# A nanobody against a Streptomyces DUF7848 protein

The target, a DUF7848 domain-containing protein from Streptomyces, has this sequence: MTRSVMRFVPYKTAQDVTAAPTYEAVCVSGDVEDCGEESGQWLTPHPVEVWMRAHRADTGHGRFRRAFVDYAEVGRAE

The starting nanobody (VHH) is: QVQLVESGGGLVQAGGTLKLSCAASGSISDINFMAWYRQAPGKQRELVASIDSDGNAYYADSVKGRFTISKDNAENTLYLRMNSLKPEDTAVYYCKAFRVRSGKYYQYWGQGTQVTVSS

Structure prediction before any mutation:
């Protein structure tokens, strides 16, 4: 059995802390087309949660696509 | 219906200070969340800072330590104090309010105020 030595370029992924993550949701309820109403971007999940519950209370819509958005850097490990 | 009007923008040299105001046409004491956003030329609108009804403040990392969000419920006004301004802070700044009341919700935007930071 021949064991090969593979050369890897070692990478690491880290969150880019210079860009704060954001939270948002969009209502995707609807038969023909999505409702499309949005919470907008927030710096914590709480306003988005409050918005989703309020939107459901107002419209009866209960399905949302949530987004947590951050940035990453991929650099050489060393 | 709440109308929001921003003021206090202008031209300032790098390292300078500005204080933005967002005057509301009605009470802000029952507004769940308020925020400042900004939009620079050719860029997407971004969140700068937010404040909840309990007074907890949150900041984008790009402004943390330099900007302070606050509100005055008696004057129905939201503030953004901007210290150590940089050319990168040049943008139109917008006020946003988010209210939930009687099973309904409302999102209000101001018209914006220009901040220009010269080098």
């Amino acid at each position: 059995m021949t064991r090969s030595v593979m050369r890897f370029v070692p990478y690491k992924t880290a969150q880019d802390v210079t860009a704060a993550p954001t939270y948002e949701a969009v209502c995707v309820s609807g038969d023909v087309e999505d409702c499309g109403e949005e919470s907008g971007q927030w710096l914590t999940p709480h306003p988005v949660e409050v918005w989703m519950r309020a939107h459901r209370a107002d419209t009866g819509h209960g399905r949302f696509r949530r987004a947590f958005v951050d940035y990453a850097e991929v650099g050489r490990a060393e | 219906q709440v109308q929001l009007v921003e003021s206090g923008g202008g031209l300032v040299q790098a390292g300078g200070t500005l204080k933005l105001s967002c005057a509301a046409s009605g009470s802000i004491s029952d507004i769940n969340f308020m925020a400042w956003y900004r939009q620079a030329p050719g860029k997407q609108r971004e969140l700068v800072a937010s404040i909840d009804s309990d007074g907890n403040a949150y900041y984008a990392d790009s402004v943390k330590g330099r900007f302070t969000i606050s509100k005055d419920n008696a004057e129905n006004t939201l503030y953004l104090r901007m210290n150590s301004l940089k050319p990168e802070d040049t943008a139109v700044y917008y006020c946003k309010a988010f209210r939930v009341r009687s099973g309904k919700y409302y999102q209000y935007w101001g018209q914006g105020t220009q901040v220009t930071v010269s080098s």

The site combines a target loop running from Glu37 to Thr44 with a helical surface from His46 to Asp58, flanked by Thr18, Ala20 and Tyr71. At the start, the nanobody's CDRs and framework surround the target's Trp42, while CDR3 also lies along the helix. Residues are numbered sequentially along each chain, with no antibody numbering scheme.

All structures and outcomes here come from computer prediction, and none has been measured experimentally. Each trial mutates the parent, meaning the best design so far, and is compared with it.

## The faces of Trp42 and Trp51

Trial 1, F33S/D54L, is predicted to be severely damaging. In the parent, Phe33 of CDR1 covers the target's Trp42, His46, Pro47 and Val50, while Asp54 of CDR2 makes no lasting contact. The variant has no reliable placement on the target. Either the lost ring or the new hydrophobic side chain could be responsible, and neither is kept.

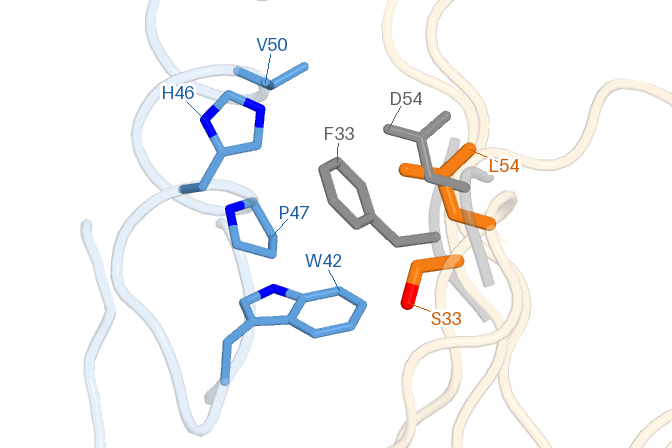
F33S/D54L beside the target's Trp42, His46, Pro47 and Val50, with old side chains in gray, new ones in orange and target residues in blue. Dashes in these pictures mark polar contacts in a single prediction; the text counts only contacts that most of the models share.

Trial 2 brings Y59D/R99L/Q107F, predicted to be highly advantageous, and this becomes the parent. In CDR3, Gln107 donated a hydrogen bond to the backbone of the target's Glu38; Phe107 instead rests against Ser39 and Trp51, plausibly a good aromatic pairing. Position 99 stays off the target and 59 only grazes it. The framework also gains contacts, Asp61 with the target's Tyr71 and Lys64 with Thr18. No single mutation can be given the credit.

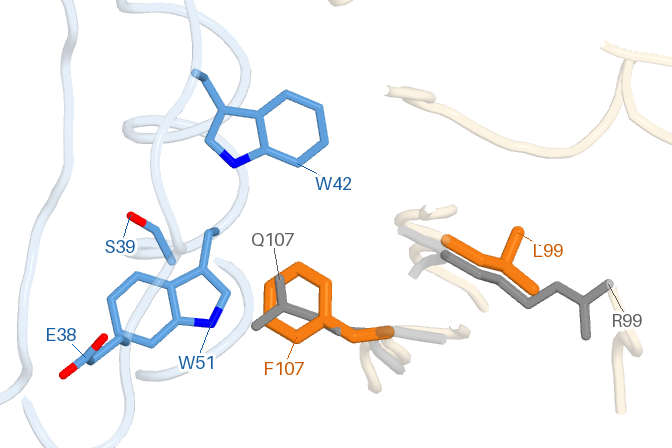
Q107F and R99L, with the target's Glu38, Ser39, Trp42 and Trp51.

F98L, in trial 3, is predicted to be tolerated, with essentially no change, so the parent keeps Phe98. That CDR3 ring spans the target's Trp42, Pro47, Val50 and Trp51, whereas leucine reaches only Trp42. The binder's Val100 shifts from Ala54 to Val50, which may partly compensate.

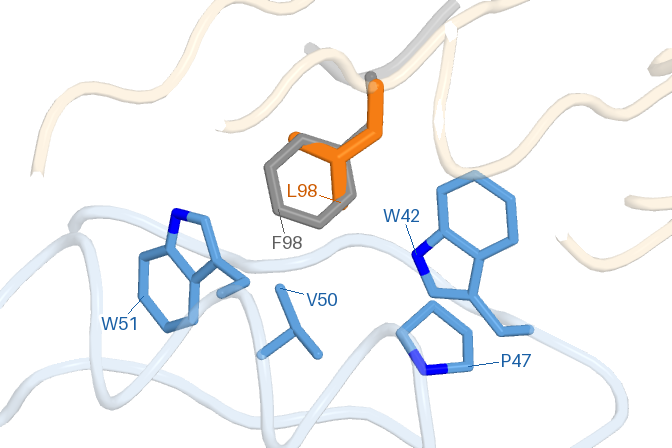
F98L among the target's Trp42, Pro47, Val50 and Trp51.

In trial 4, F107R is predicted to be very damaging and is dropped. The packing against Ser39 and Trp51 gives way to an uncertain binding mode, even with the target's acidic Glu37 and Glu38 nearby. Since glutamine supported a complex in the starting design, the trouble may be arginine's charge or length as well as the missing ring.

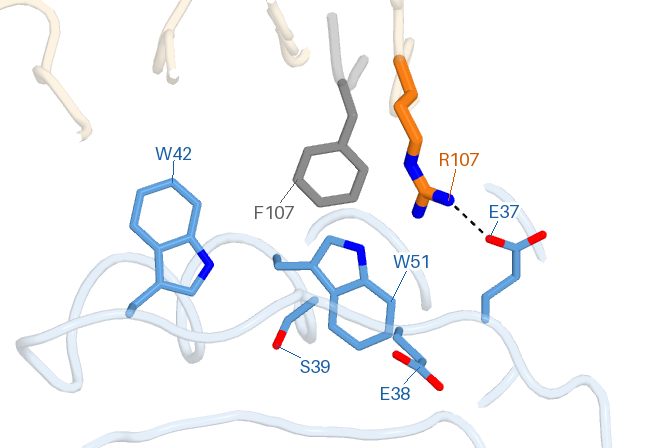
F107R near the target's Glu37, Glu38, Ser39, Trp42 and Trp51.

## Around Trp42, Leu43 and Thr44

Trial 5 tests S50I, and the prediction is heavily damaging. Ser50 of CDR2 sits directly against the target's Trp42; with isoleucine, no convincing complex emerges. A hydrophobic neighbor might seem to suit tryptophan, but there is probably no room for a larger, branched side chain. Serine stays.

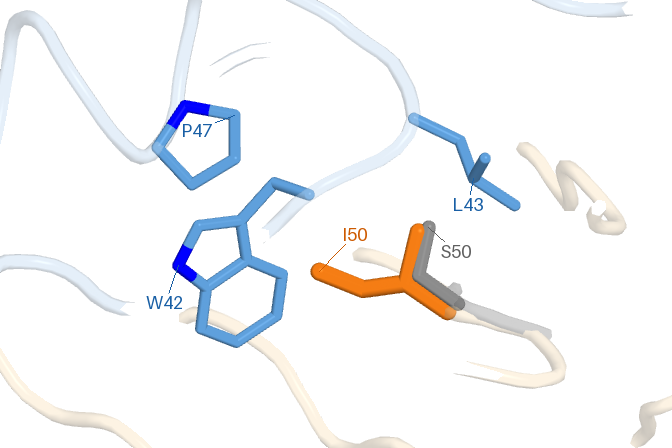
S50I laid onto the parent's pose, with the target's Trp42, Leu43 and Pro47.

F33S alone, trial 6, is predicted to be advantageous and joins the parent. Serine still touches the target's Trp42 and Pro47 but gives up His46 and Val50, and the binder's Lys96 loses its hydrogen bond to the Ser39 backbone. In return, Ser50 bonds to the Leu43 backbone, Asp52 bonds to Thr44, and Tyr58 reaches Ala20. Removing the ring seems to let CDR2 settle onto the target loop. This casts suspicion on D54L in trial 1, although that parent was different.

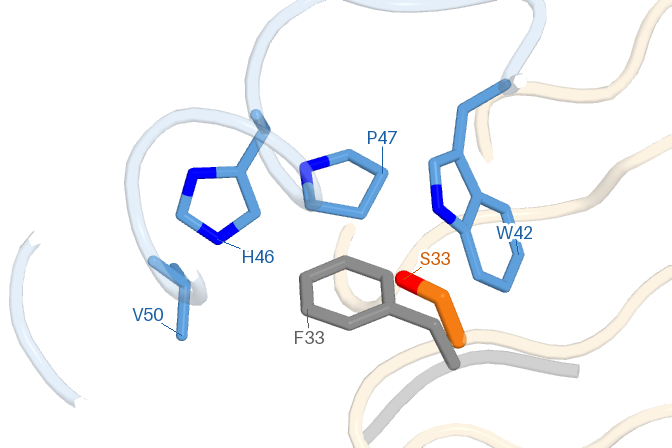
F33S with the target's Trp42, His46, Pro47 and Val50.

Trial 7, Y58M/F98H/Y105N, is predicted to be severely damaging and is discarded. The parent's Tyr58 lies on the target's Ala20, Leu43 and Thr44, Phe98 meets both tryptophans, and Tyr105 covers Trp51, Ala54 and His55 while hydrogen bonding to that histidine. The variant cannot be placed with confidence. More polar residues at 98 and 105 may weaken the helix packing, but the individual effects are unresolved.

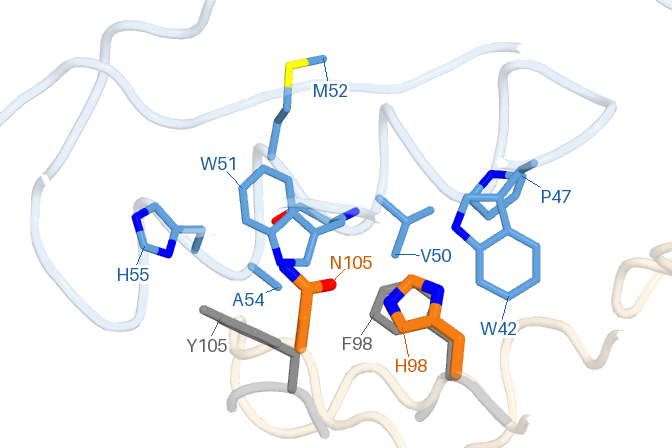
Y105N and F98H laid onto the parent's pose, with the target's Trp42, Pro47, Val50, Trp51, Ala54 and His55.

The CDR2 pair N56H/Y58R, in trial 8, is predicted to be advantageous, and both are carried forward. His56 only brushes the target's Thr44, as asparagine did. Arg58 keeps tyrosine's contacts with Ala20, Leu43 and Thr44, presumably using its long aliphatic stem. Nearby, the binder's Asp52 now meets Pro47 and Ala60 meets Leu43. The fit may be snugger, though which mutation causes this is unknown.

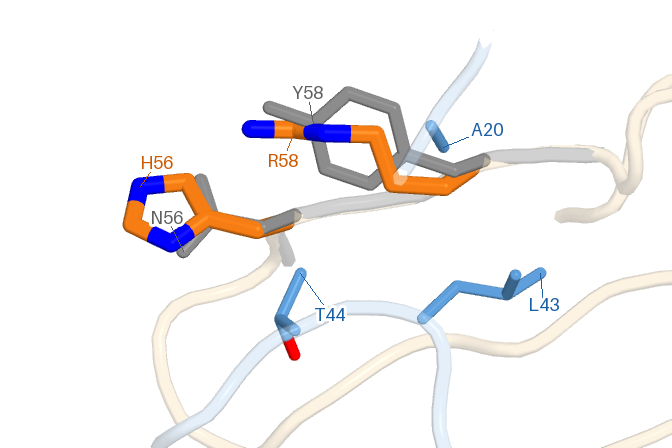
Y58R and N56H beside the target's Ala20, Leu43 and Thr44.

## The helix and its neighboring loop

In trial 9, Y105P is predicted to be tolerated, leaving matters about level, and Tyr105 is retained. Proline cannot make the hydrogen bond to the target's His55, but it still packs against Trp51, Ala54 and His55 and adds Asp58. The binder's Lys104 also packs against Asp58, and Val100 moves from Val50 back to Ala54. The hydrogen bond therefore looks dispensable when a compact ring preserves the packing.

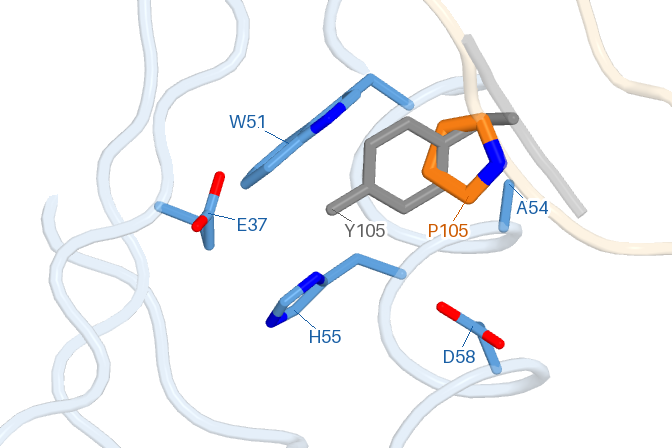
Y105P with the target's Glu37, Trp51, Ala54, His55 and Asp58.

For trial 10, S53K/D59Y/G103S, the prediction is strongly damaging, and the parent stands. The binder's Ser53 hydrogen bonds to the target's His46, Asp59 skims Ala20 and Leu43, and Gly103 just reaches Ala54, Ala57 and Asp58. The variant has no dependable pose. Lysine could be too long for the His46 bond, or serine could restrict the CDR3 turn; the reversion at 59 is also a candidate.

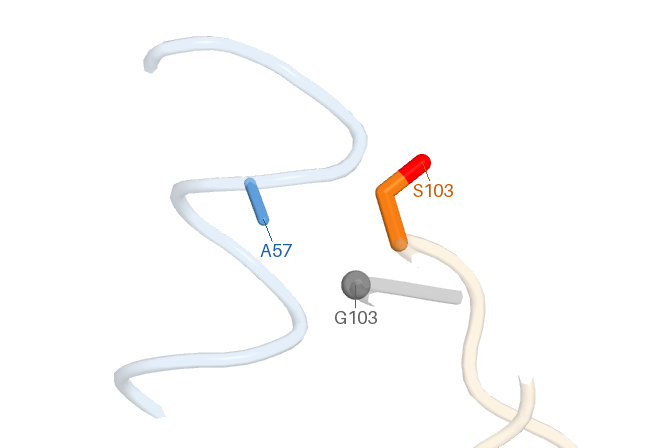
G103S near the target's Ala57.

Trial 11 combines S33K/D52V/K96F and is predicted to be very damaging, so none is adopted. The binder's Ser33 and Lys96 both touch the target's Trp42, while Asp52 bonds to Thr44 and packs against Pro47. Valine cannot make that side-chain bond, and the bulkier residues may crowd the tryptophan. No well-defined complex remains.

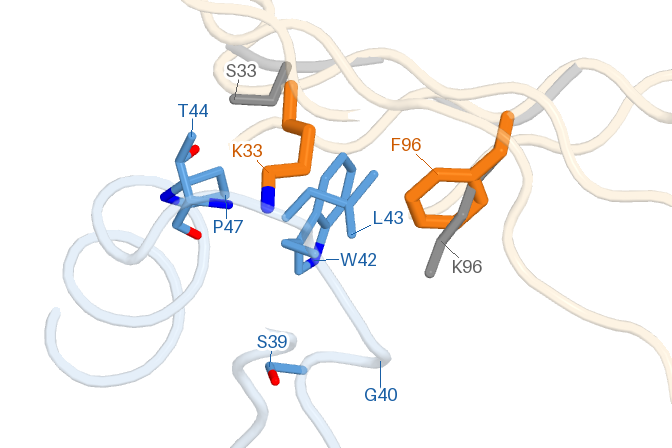
S33K and K96F laid onto the parent's pose, with the target's Ser39, Gly40, Trp42, Leu43, Thr44 and Pro47.

D54Q/K96T/Y105H, trial 12, is also predicted to be severely damaging and is set aside. The parent's Asp54 hardly touches the target's His46, but Lys96 rests on Trp42 and Tyr105 on Trp51, Ala54 and His55. Shorter side chains at 96 and 105 could loosen the hold on both tryptophans, though the variant's uncertain placement prevents assigning a cause.

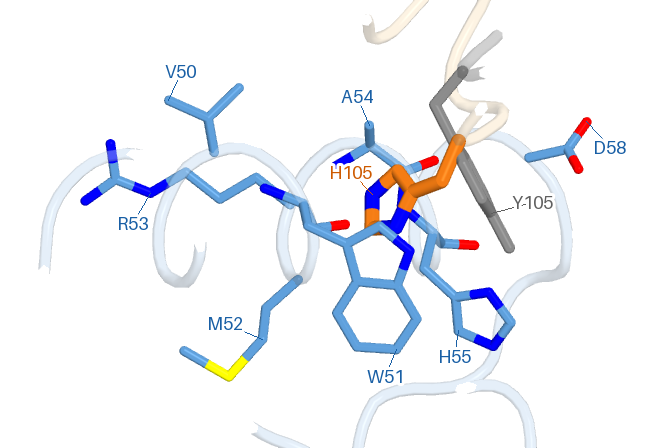
Y105H laid onto the parent's pose, with the target's helix from Val50 to His55 and Asp58.

## CDR1 and CDR2 along the target loop

S50F is trial 13, predicted to be heavily damaging. Ser50 now packs against the target's Trp42 and Leu43 and bonds to the Leu43 backbone. Phenylalanine removes the hydroxyl and adds considerable bulk, and the binding mode becomes uncertain. As with isoleucine, lack of space is the likely explanation, and serine remains.

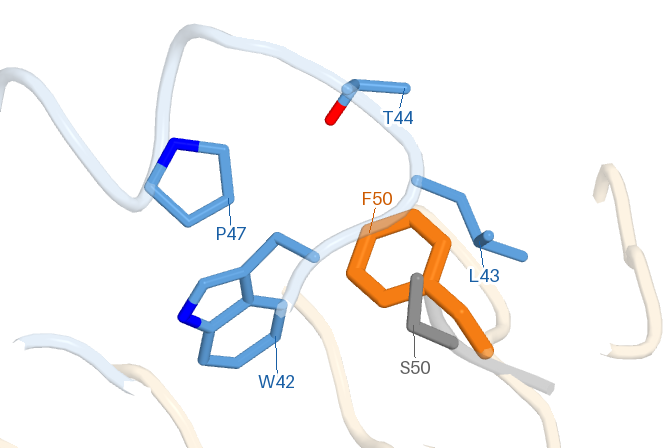
S50F with the target's Trp42, Leu43, Thr44 and Pro47.

Trial 14, S33K/S50P, is predicted to be highly damaging and goes no further. Both binder serines touch the target's Trp42, and the variant finds no reliable fit. Lysine may refill the space freed at 33, while proline lacks the hydroxyl and could distort the strand at 50.

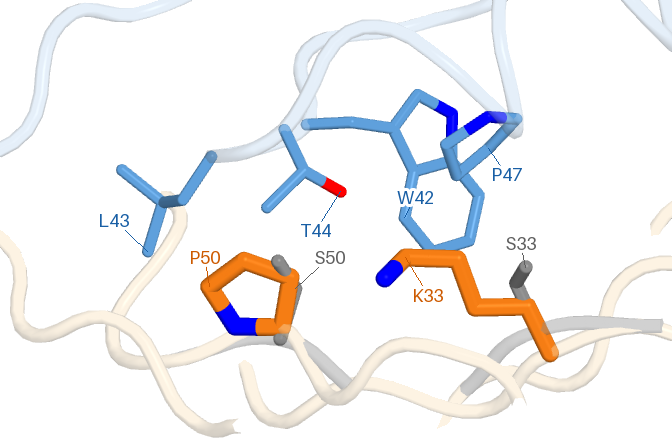
S33K/S50P laid onto the parent's pose, with the target's Trp42, Leu43, Thr44 and Pro47.

With D30S/D59Y, in trial 15, the prediction is again strongly damaging, and the parent is unchanged. The binder's Asp30 has no persistent contact, and Asp59 only grazes the target's Ala20 and Leu43, so contacts do not explain the loss of a credible pose. D59Y also featured in trial 10, but it is never tested alone, and the starting design accommodated Tyr59.

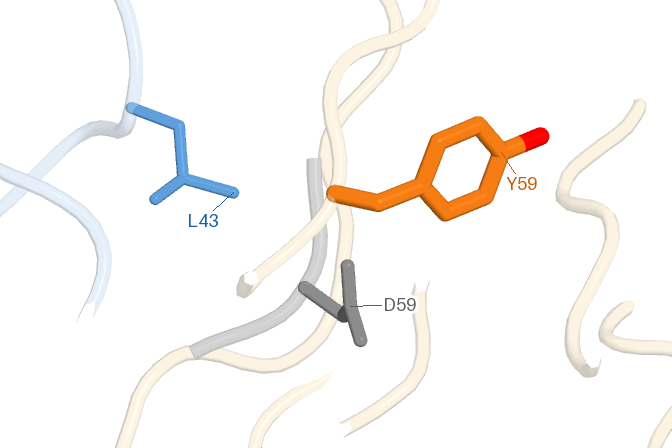
D59Y beside the target's Leu43.

Trial 16, S33V/Y105L, is predicted to be severely damaging and is not kept. In the parent, Ser33 meets the target's Trp42 and Pro47, and Tyr105 lies along Trp51, Ala54 and His55; the variant has no trustworthy placement. Branched valine may fit poorly at 33, or leucine may fail to reproduce the packing of tyrosine or proline at 105.

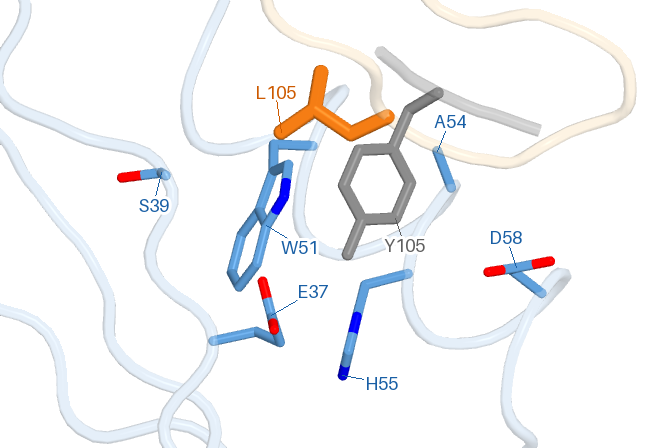
Y105L laid onto the parent's pose, with the target's Glu37, Ser39, Trp51, Ala54, His55 and Asp58.

## The whole interface

The best design comes from trial 8 and carries F33S/N56H/Y58R/Y59D/R99L/Q107F. It is predicted to be far better than the start, with a confidently modelled interface.

Its sequence is: QVQLVESGGGLVQAGGTLKLSCAASGSISDINSMAWYRQAPGKQRELVASIDSDGHARDADSVKGRFTISKDNAENTLYLRMNSLKPEDTAVYYCKAFLVRSGKYYFYWGQGTQVTVSS

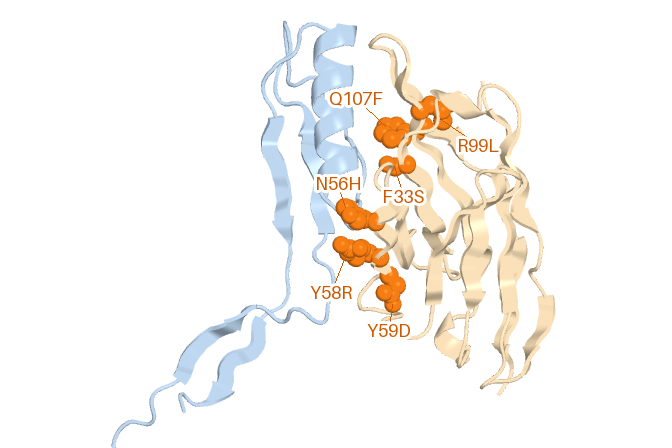
The final complex, with the target in pale blue, the binder in pale orange and side chains that differ from the start as orange spheres.

The predictions favor a binder that encloses the target's Trp42 without crowding it, using Ser33, Ala35, Leu47, Ser50, Lys96 and Phe98. Serine is preferred to phenylalanine at 33, and to both larger residues tested alone at 50. Hydrogen bonds line this pocket: the binder's Tyr37 and Ser50 reach the backbones of Gln41 and Leu43, Asp52 reaches Thr44, and Ser53 reaches His46. A long side chain at 58 covers Ala20, Leu43 and Thr44, while the framework's Lys64 bonds to Thr18.

Around the target's Trp51, the predictions favor nonpolar packing from binder positions 98, 105 and 107. Phenylalanine or leucine serves at 98, tyrosine or proline at 105, and the best design has phenylalanine at 107, with Lys104 forming a salt bridge to the target's Asp58. The clearest things to avoid are bulk at 50 and arginine at 107. Changes at 52, 53 and 96 and reversion of Asp59 deserve caution, although they fared poorly only in combination with other mutations.